Biochemist: The target is an archaeal PIN domain-containing protein: MGSEGMGFSKTRSLGIVDVGIIVLSHCENPVKNDVLDFIEKIFLGEINAVIPLSTFIGAYHIMTKYLRIKREVVKEELLKTLEIRSPFFIQDILIDHVIAGIKYASKYNIEGWDGYLISLADSLGASIIYTIDKKLRRVKHISIVIPISRENLKKYNLWVKKRLSR

The starting design is a 79-residue minibinder: LEEQFKGITTYQLRQHRERVLALDEQIDQVLDSGDTSPEAQARLAALRAEWAPALVIFKAAFRAWLKAMRNGESPKRGQ

Predicted starting complex, target first:
Amino acid sequence: MGSEGMGFSKTRSLGIVDVGIIVLSHCENPVKNDVLDFIEKIFLGEINAVIPLSTFIGAYHIMTKYLRIKREVVKEELLKTLEIRSPFFIQDILIDHVIAGIKYASKYNIEGWDGYLISLADSLGASIIYTIDKKLRRVKHISIVIPISRENLKKYNLWVKKRLSR
Amino acid sequence: LEEQFKGITTYQLRQHRERVLALDEQIDQVLDSGDTSPEAQARLAALRAEWAPALVIFKAAFRAWLKAMRNGESPKRGQ
Repeated sequence: MGSEGMGFSKTRSLGIVDVGIIVLSHCENPVKNDVLDFIEKIFLGEINAVIPLSTFIGAYHIMTKYLRIKREVVKEELLKTLEIRSPFFIQDILIDHVIAGIKYASKYNIEGWDGYLISLADSLGASIIYTIDKKLRRVKHISIVIPISRENLKKYNLWVKKRLSR
Repeated sequence: LEEQFKGITTYQLRQHRERVLALDEQIDQVLDSGDTSPEAQARLAALRAEWAPALVIFKAAFRAWLKAMRNGESPKRGQ
């Protein structure tokens, strides 16, 4: 991103977008518009954040396997966003990040993906993870930010519980 | 201005983004060169004069693209 271009703020702490944000911006759910408002701020340069390409692969998996959305629909939704080819979509899944991520996952007794996100944040100098899931808050050197209102988070939690308890 | 982009495809949106990015890169090249000559300053001013309206256009195009996403009518990918 150029120094004057897409409104990238050099004074704001860098954040990394977790897969849940990508899922919720690309399917019908009660908080889609709140999540799209957050995505808008990233694309317009109001929030300093990057989106790892791996989140789109994870979103495809979650949307097809757990949300049971038809594969053709998921493909079309995710590719529409990816094909913008924004510089905020960063290449990830490097061996050193994976190694460090597995070490974090073991150390903190958390899932491998969560350990990977911590290692990616370390590598990029990012101090924020944007997510709707609070479980990473046990890791003290990274801020976990939920980019939707507390009221809408309650709606999401009810929707998820109802949908996944089936 | 946003209304002009109703129905914008992802490909069309990308073209507006690429225009802004290209201008950004040219501005950065002048700044990184360290050249403070009157010719460099004139080029920088000209690039910035093109950059500002291109950014306005991209923002309007992106808001139209995103509005389709919000309304449940996802933008088409193609040209």

Where do they meet?

Structural biologist: Two binder helices and a loop cover a hydrophobic patch that includes the target's Met6, Leu36, Phe43, Leu44 and Ile84, bordered by charged residues such as its Asp37, Glu40, Lys80 and Glu83. All structures and binding changes here are computational predictions, not observations.

Biochemist: Compare the R17M variant with the starting design: which binds more tightly?

Structural biologist: The variant, by a large predicted margin, so it becomes the running best. In the binder's first helix, Arg17 hydrogen-bonds to the backbone of target Ile84 and Arg85. Met17 gives that up to nestle among target Met6, Ile84, Ser86 and Pro87, while binder Leu21 also reaches Met6 and Pro87. This largely nonpolar spot apparently prefers a flexible hydrophobic chain to a charge.

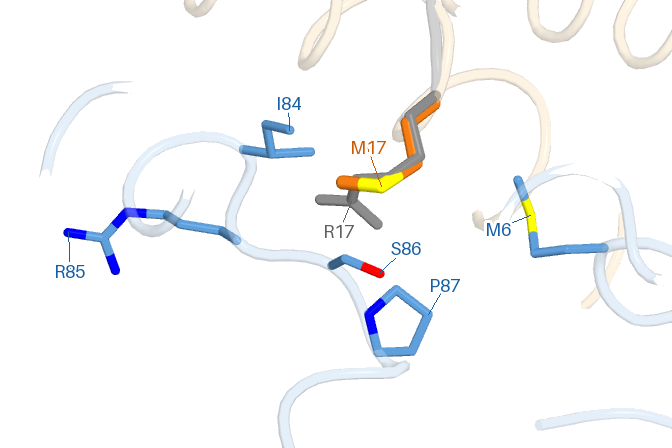
R17M, with the old side chain gray, the new one orange, and target Met6, Ile84, Arg85, Ser86 and Pro87 blue. Throughout, dashed lines are the polar contacts of just the one model drawn; the text follows the consensus of the predictions, so the two can differ.

Biochemist: Does adding R63N outperform the running best?

Structural biologist: No, it is predicted to underperform badly. Arg63, in the binder's second helix, forms a salt bridge with target Glu40. The shorter, neutral asparagine hardly reaches that glutamate, and the lost charge pairing probably contributes.

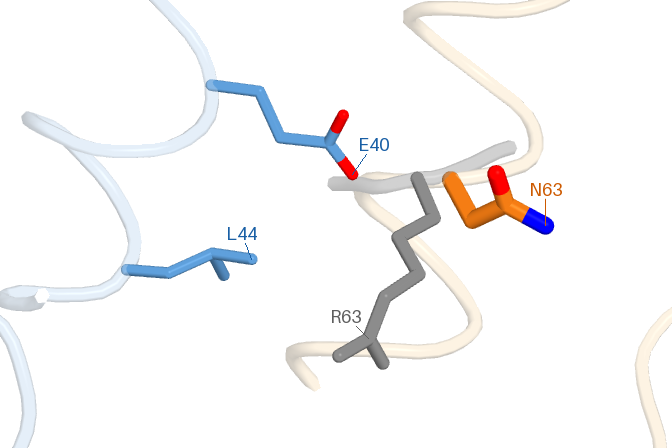
R63N beside target Glu40 and Leu44.

Biochemist: Evaluate L66F: better binder, worse binder, or equivalent?

Structural biologist: Equivalent in the prediction, so leucine stays. Either side chain at this second-helix position rests against target Leu36 and Glu40. Salt bridges to target Glu46 appear elsewhere, but binder Thr10 and Leu13 lose contacts, so the changes may cancel.

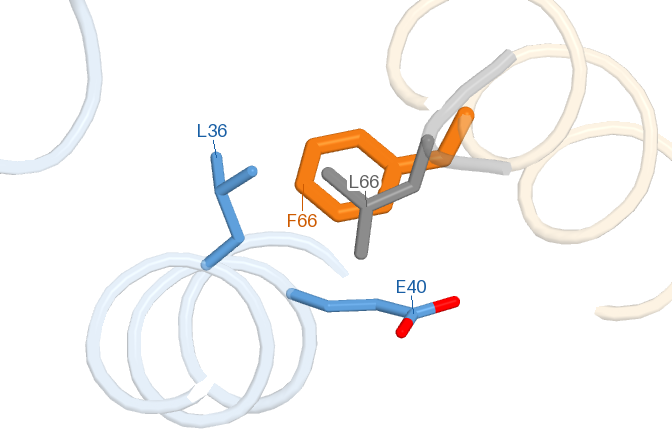
L66F beside target Leu36 and Glu40.

Biochemist: Gain, loss or no change from M69N?

Structural biologist: A large predicted loss. Met69, late in the binder's second helix, lies against target Leu36 and Lys80. Asparagine keeps the backbone hydrogen bond to target Lys32 and adds a hydrogen bond to Lys80, but the packing disappears and the binder shifts. The polar contact seems a poor substitute for methionine's nonpolar surface.

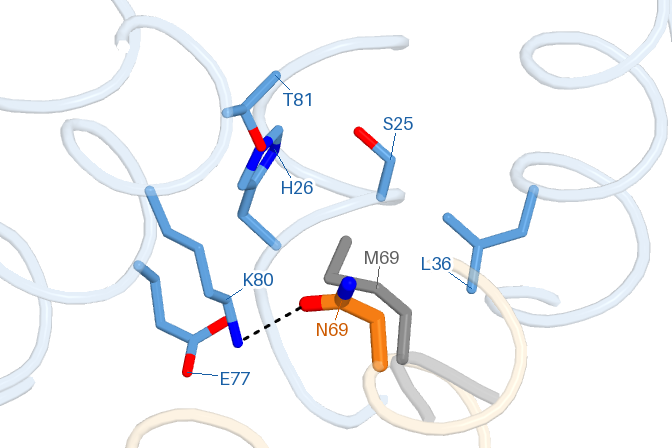
M69N with target residues including Leu36, Glu77, Lys80 and Thr81.

Biochemist: Which binds more tightly, the S74Q variant or the running best?

Structural biologist: The running best is predicted to. Ser74, in the binder's loop, hydrogen-bonds to target Glu77 and Lys80, whereas glutamine only grazes Glu77. Although also polar, it is probably too long to make the same bonds.

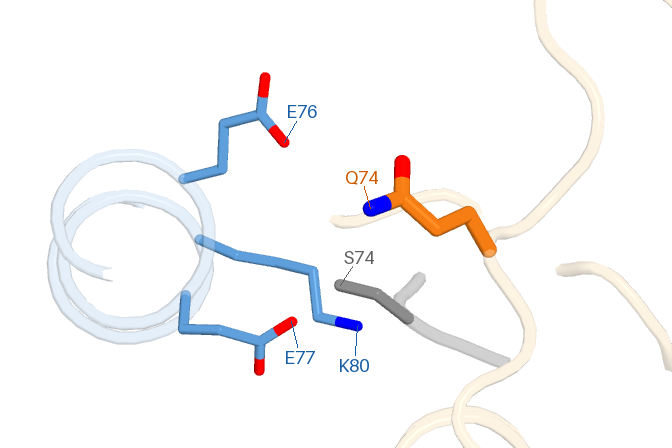
S74Q near target Glu76, Glu77 and Lys80.

Biochemist: Does the F62V variant outperform the running best?

Structural biologist: Yes, it is predicted to, and the running best becomes R17M/F62V. In the binder's second helix, Phe62 contacts target Glu40 and Phe43, while Val62 contacts Phe43 and Leu44. A few first-helix contacts are lost, but a compact side chain facing hydrophobic partners may fit better than a ring against an acidic residue.

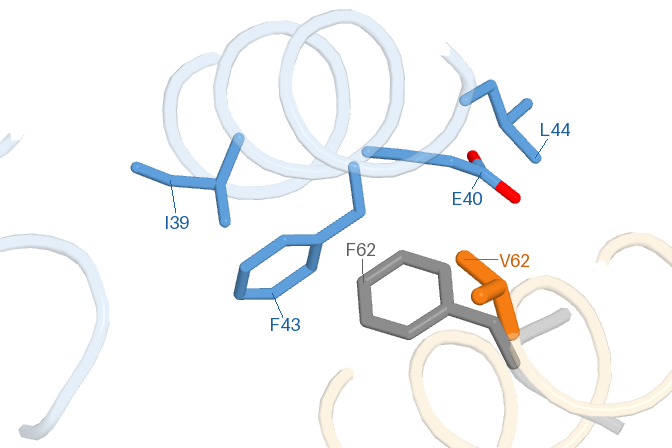
F62V facing target Ile39, Glu40, Phe43 and Leu44.

Biochemist: How does R63L rate on that background: better, worse or equivalent?

Structural biologist: A worse binder, as modelled. Binder Arg63 now only brushes target Glu40 and Leu44. Leucine sits against Glu40, and binder Leu66 loses touch with target Leu36. Since both neutral replacements do poorly, a positive charge near Glu40 may help even without a steady salt bridge.

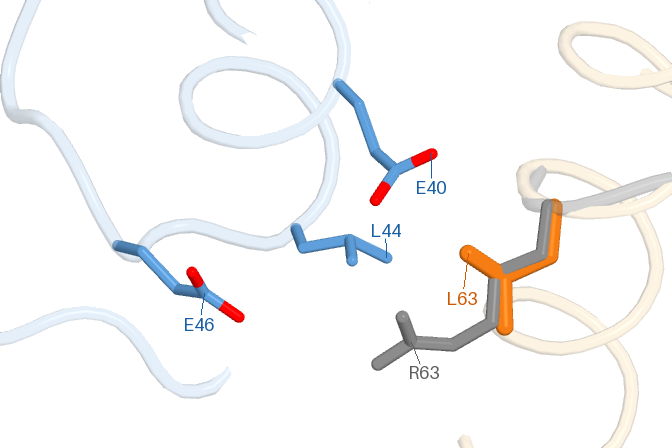
R63L near target Glu40, Leu44 and Glu46.

Biochemist: Is R77D a gain, a loss or no change?

Structural biologist: A computed loss. Arg77, in the binder's loop, forms salt bridges with target Glu76 and Glu83 and leans on Leu79 and Lys80. Aspartate ends up elsewhere, against target Leu67 and paired with target Arg163 and Arg166. The glutamates presumably repel it, and its new partners do not appear to compensate.

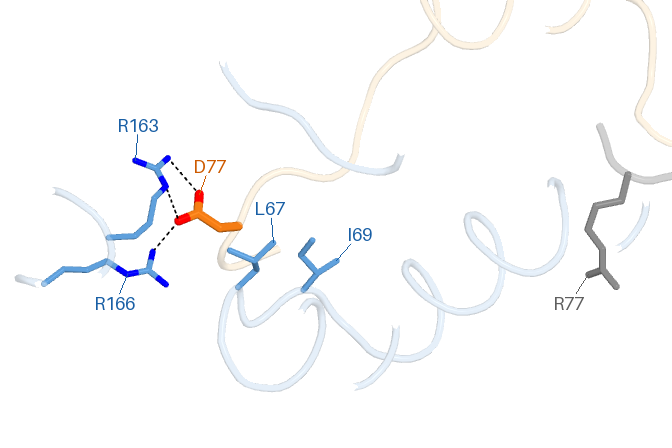
R77D, with the old binder laid onto the new pose, near target Leu67, Ile69, Arg163 and Arg166.

Biochemist: Compare R70Y with the running best: which holds the target more tightly?

Structural biologist: The running best, by a wide computed margin. Arg70, in the binder's second helix, forms salt bridges with target Asp37 and Glu40. Tyrosine still touches target Asn33 and Leu36 and hydrogen-bonds to Asp37, but both bridges vanish. This acidic patch seems to need a positive partner.

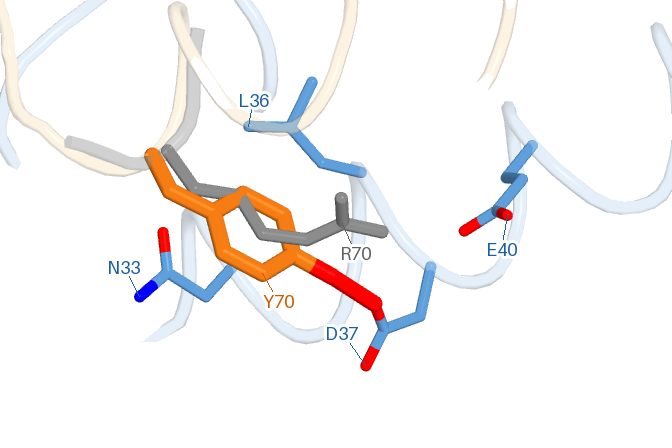
R70Y among target Asn33, Leu36, Asp37 and Glu40.

Biochemist: Does F58L outperform the running best?

Structural biologist: No, they are predicted to perform alike, so Phe58 stays. This second-helix residue trades target Met6 for Leu44 as the binder shifts. Binder Met17 picks up target Phe43 and Phe88, while binder Val62 loses Phe43. It looks like an even exchange of hydrophobic contacts.

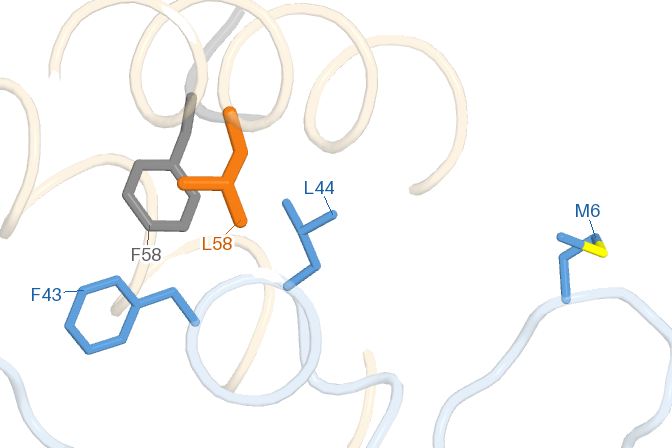
F58L with target Met6, Phe43 and Leu44.

Biochemist: Evaluate T10Y: better, worse or equivalent?

Structural biologist: Far worse, by prediction. Thr10, in the binder's first helix, hydrogen-bonds to the backbone of target Lys80 and fits against Lys80, Glu83 and Ile84. The tyrosine variant cannot be placed reliably on the target, so there are no new contacts to interpret. The ring may be too bulky, but that is conjecture.

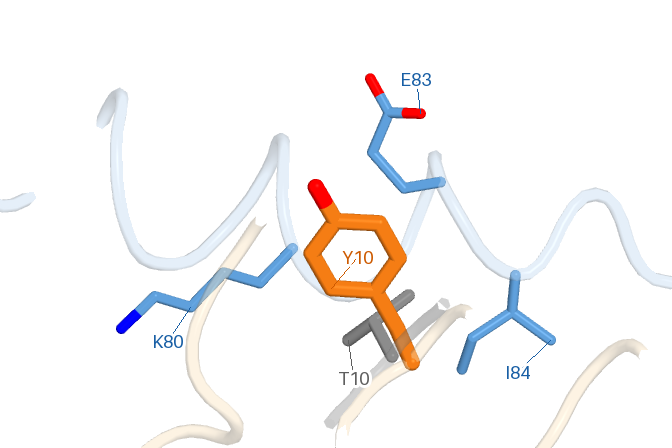
T10Y beside target Lys80, Glu83 and Ile84.

Biochemist: This step makes L66F on the R17M/F62V background. Gain, loss or no change?

Structural biologist: A predicted gain, and the mutation joins the running best. Binder Leu66 touches target Leu36, Glu40 and Phe43; phenylalanine keeps those and adds Ile39. Binder Arg48 also gains a salt bridge with target Glu4. The same mutation is neutral alongside binder Phe62, so the smaller Val62, one helical turn away, plausibly leaves room for the ring.

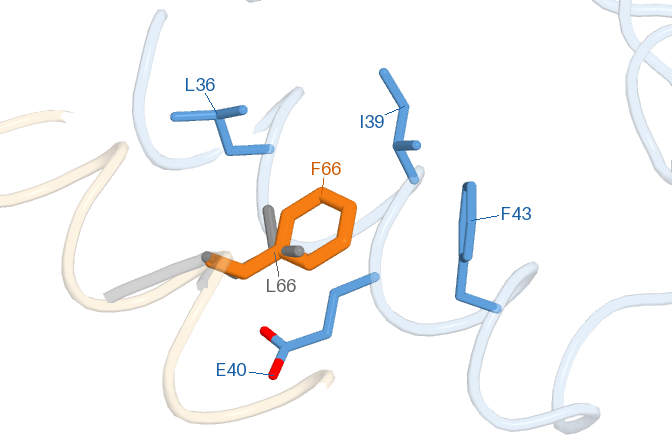
L66F among target Leu36, Ile39, Glu40 and Phe43.

Biochemist: Which binds more tightly, the L55M variant or the running best?

Structural biologist: Neither; their predictions look equivalent, and Leu55 stays. From the binder's second helix, leucine touches target Met6, while methionine finds no lasting partner. That contact apparently contributes little.

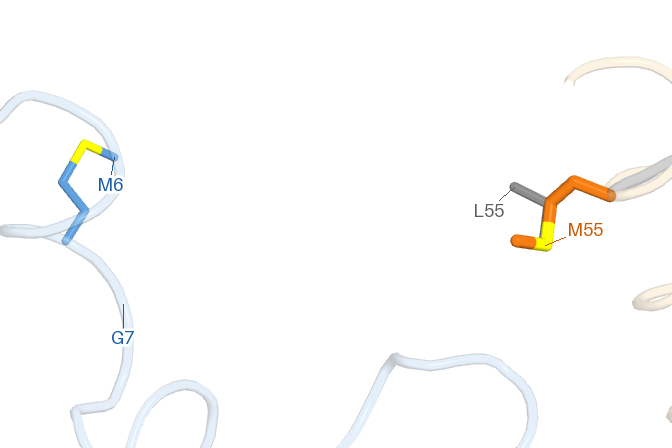
L55M near target Met6 and Gly7.

Biochemist: Does P75S outperform the running best?

Structural biologist: No, it is expected to bind less well. Pro75, in the binder's loop, only skims target Lys80, and serine makes no consistent contact. However, binder Ser74 loses its hydrogen bond to Lys80, and binder Thr10 its packing there. Proline's rigidity may hold the loop in place.

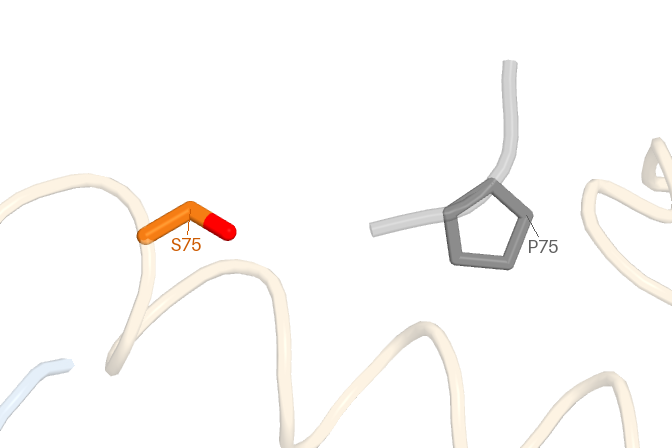
P75S, with the old binder laid onto the new pose.

Biochemist: And P75D: better binder, worse binder, or equivalent?

Structural biologist: Worse, as modelled. Aspartate also finds no stable partner, while binder Thr10 loses its packing against target Lys80, and binder Arg77 against target Leu79. Both replacements free up the backbone, which supports the idea that proline matters through loop shape.

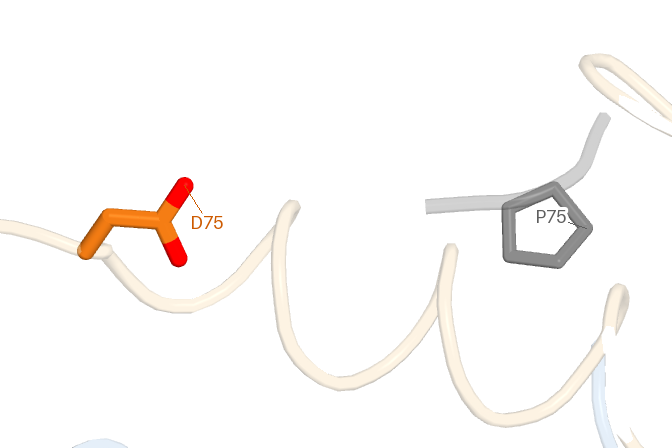
P75D, with the old binder superimposed on the new pose.

Biochemist: Which design is best overall?

Structural biologist: R17M/F62V/L66F, which has a confidently modelled interface and is predicted to bind far better than the start: LEEQFKGITTYQLRQHMERVLALDEQIDQVLDSGDTSPEAQARLAALRAEWAPALVIFKAAVRAWFKAMRNGESPKRGQ

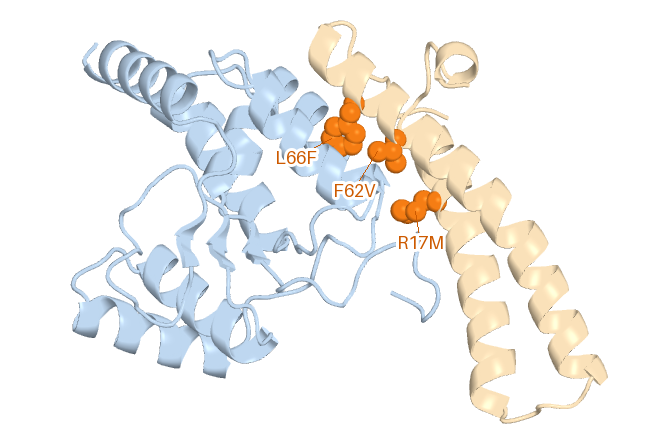
The whole final complex, with the target pale blue, the binder pale orange and the R17M/F62V/L66F side chains as orange spheres.

Biochemist: So what does this target want from a binder?

Structural biologist: The predictions favor a well-fitted hydrophobic center. That means methionine at binder position 17, against target Met6, Ile84 and Pro87, and a small valine at 62 paired with phenylalanine at 66, over target Leu36, Ile39, Phe43 and Leu44. Binder Met69 extends that packing, while positions 55 and 58 tolerate the hydrophobic swaps tried.

Around the center, they favor arginines at binder positions 63, 70 and 77 facing the target's acidic residues, small hydrogen-bonding side chains at 10 and 74 beside target Lys80, and proline at 75. They disfavor removing or reversing those positive charges, enlarging those small residues, trading the packing at 69 for a polar contact, or replacing the loop's proline. They also suggest choosing neighbors together, since the ring at 66 helps with valine at 62 but not with phenylalanine there.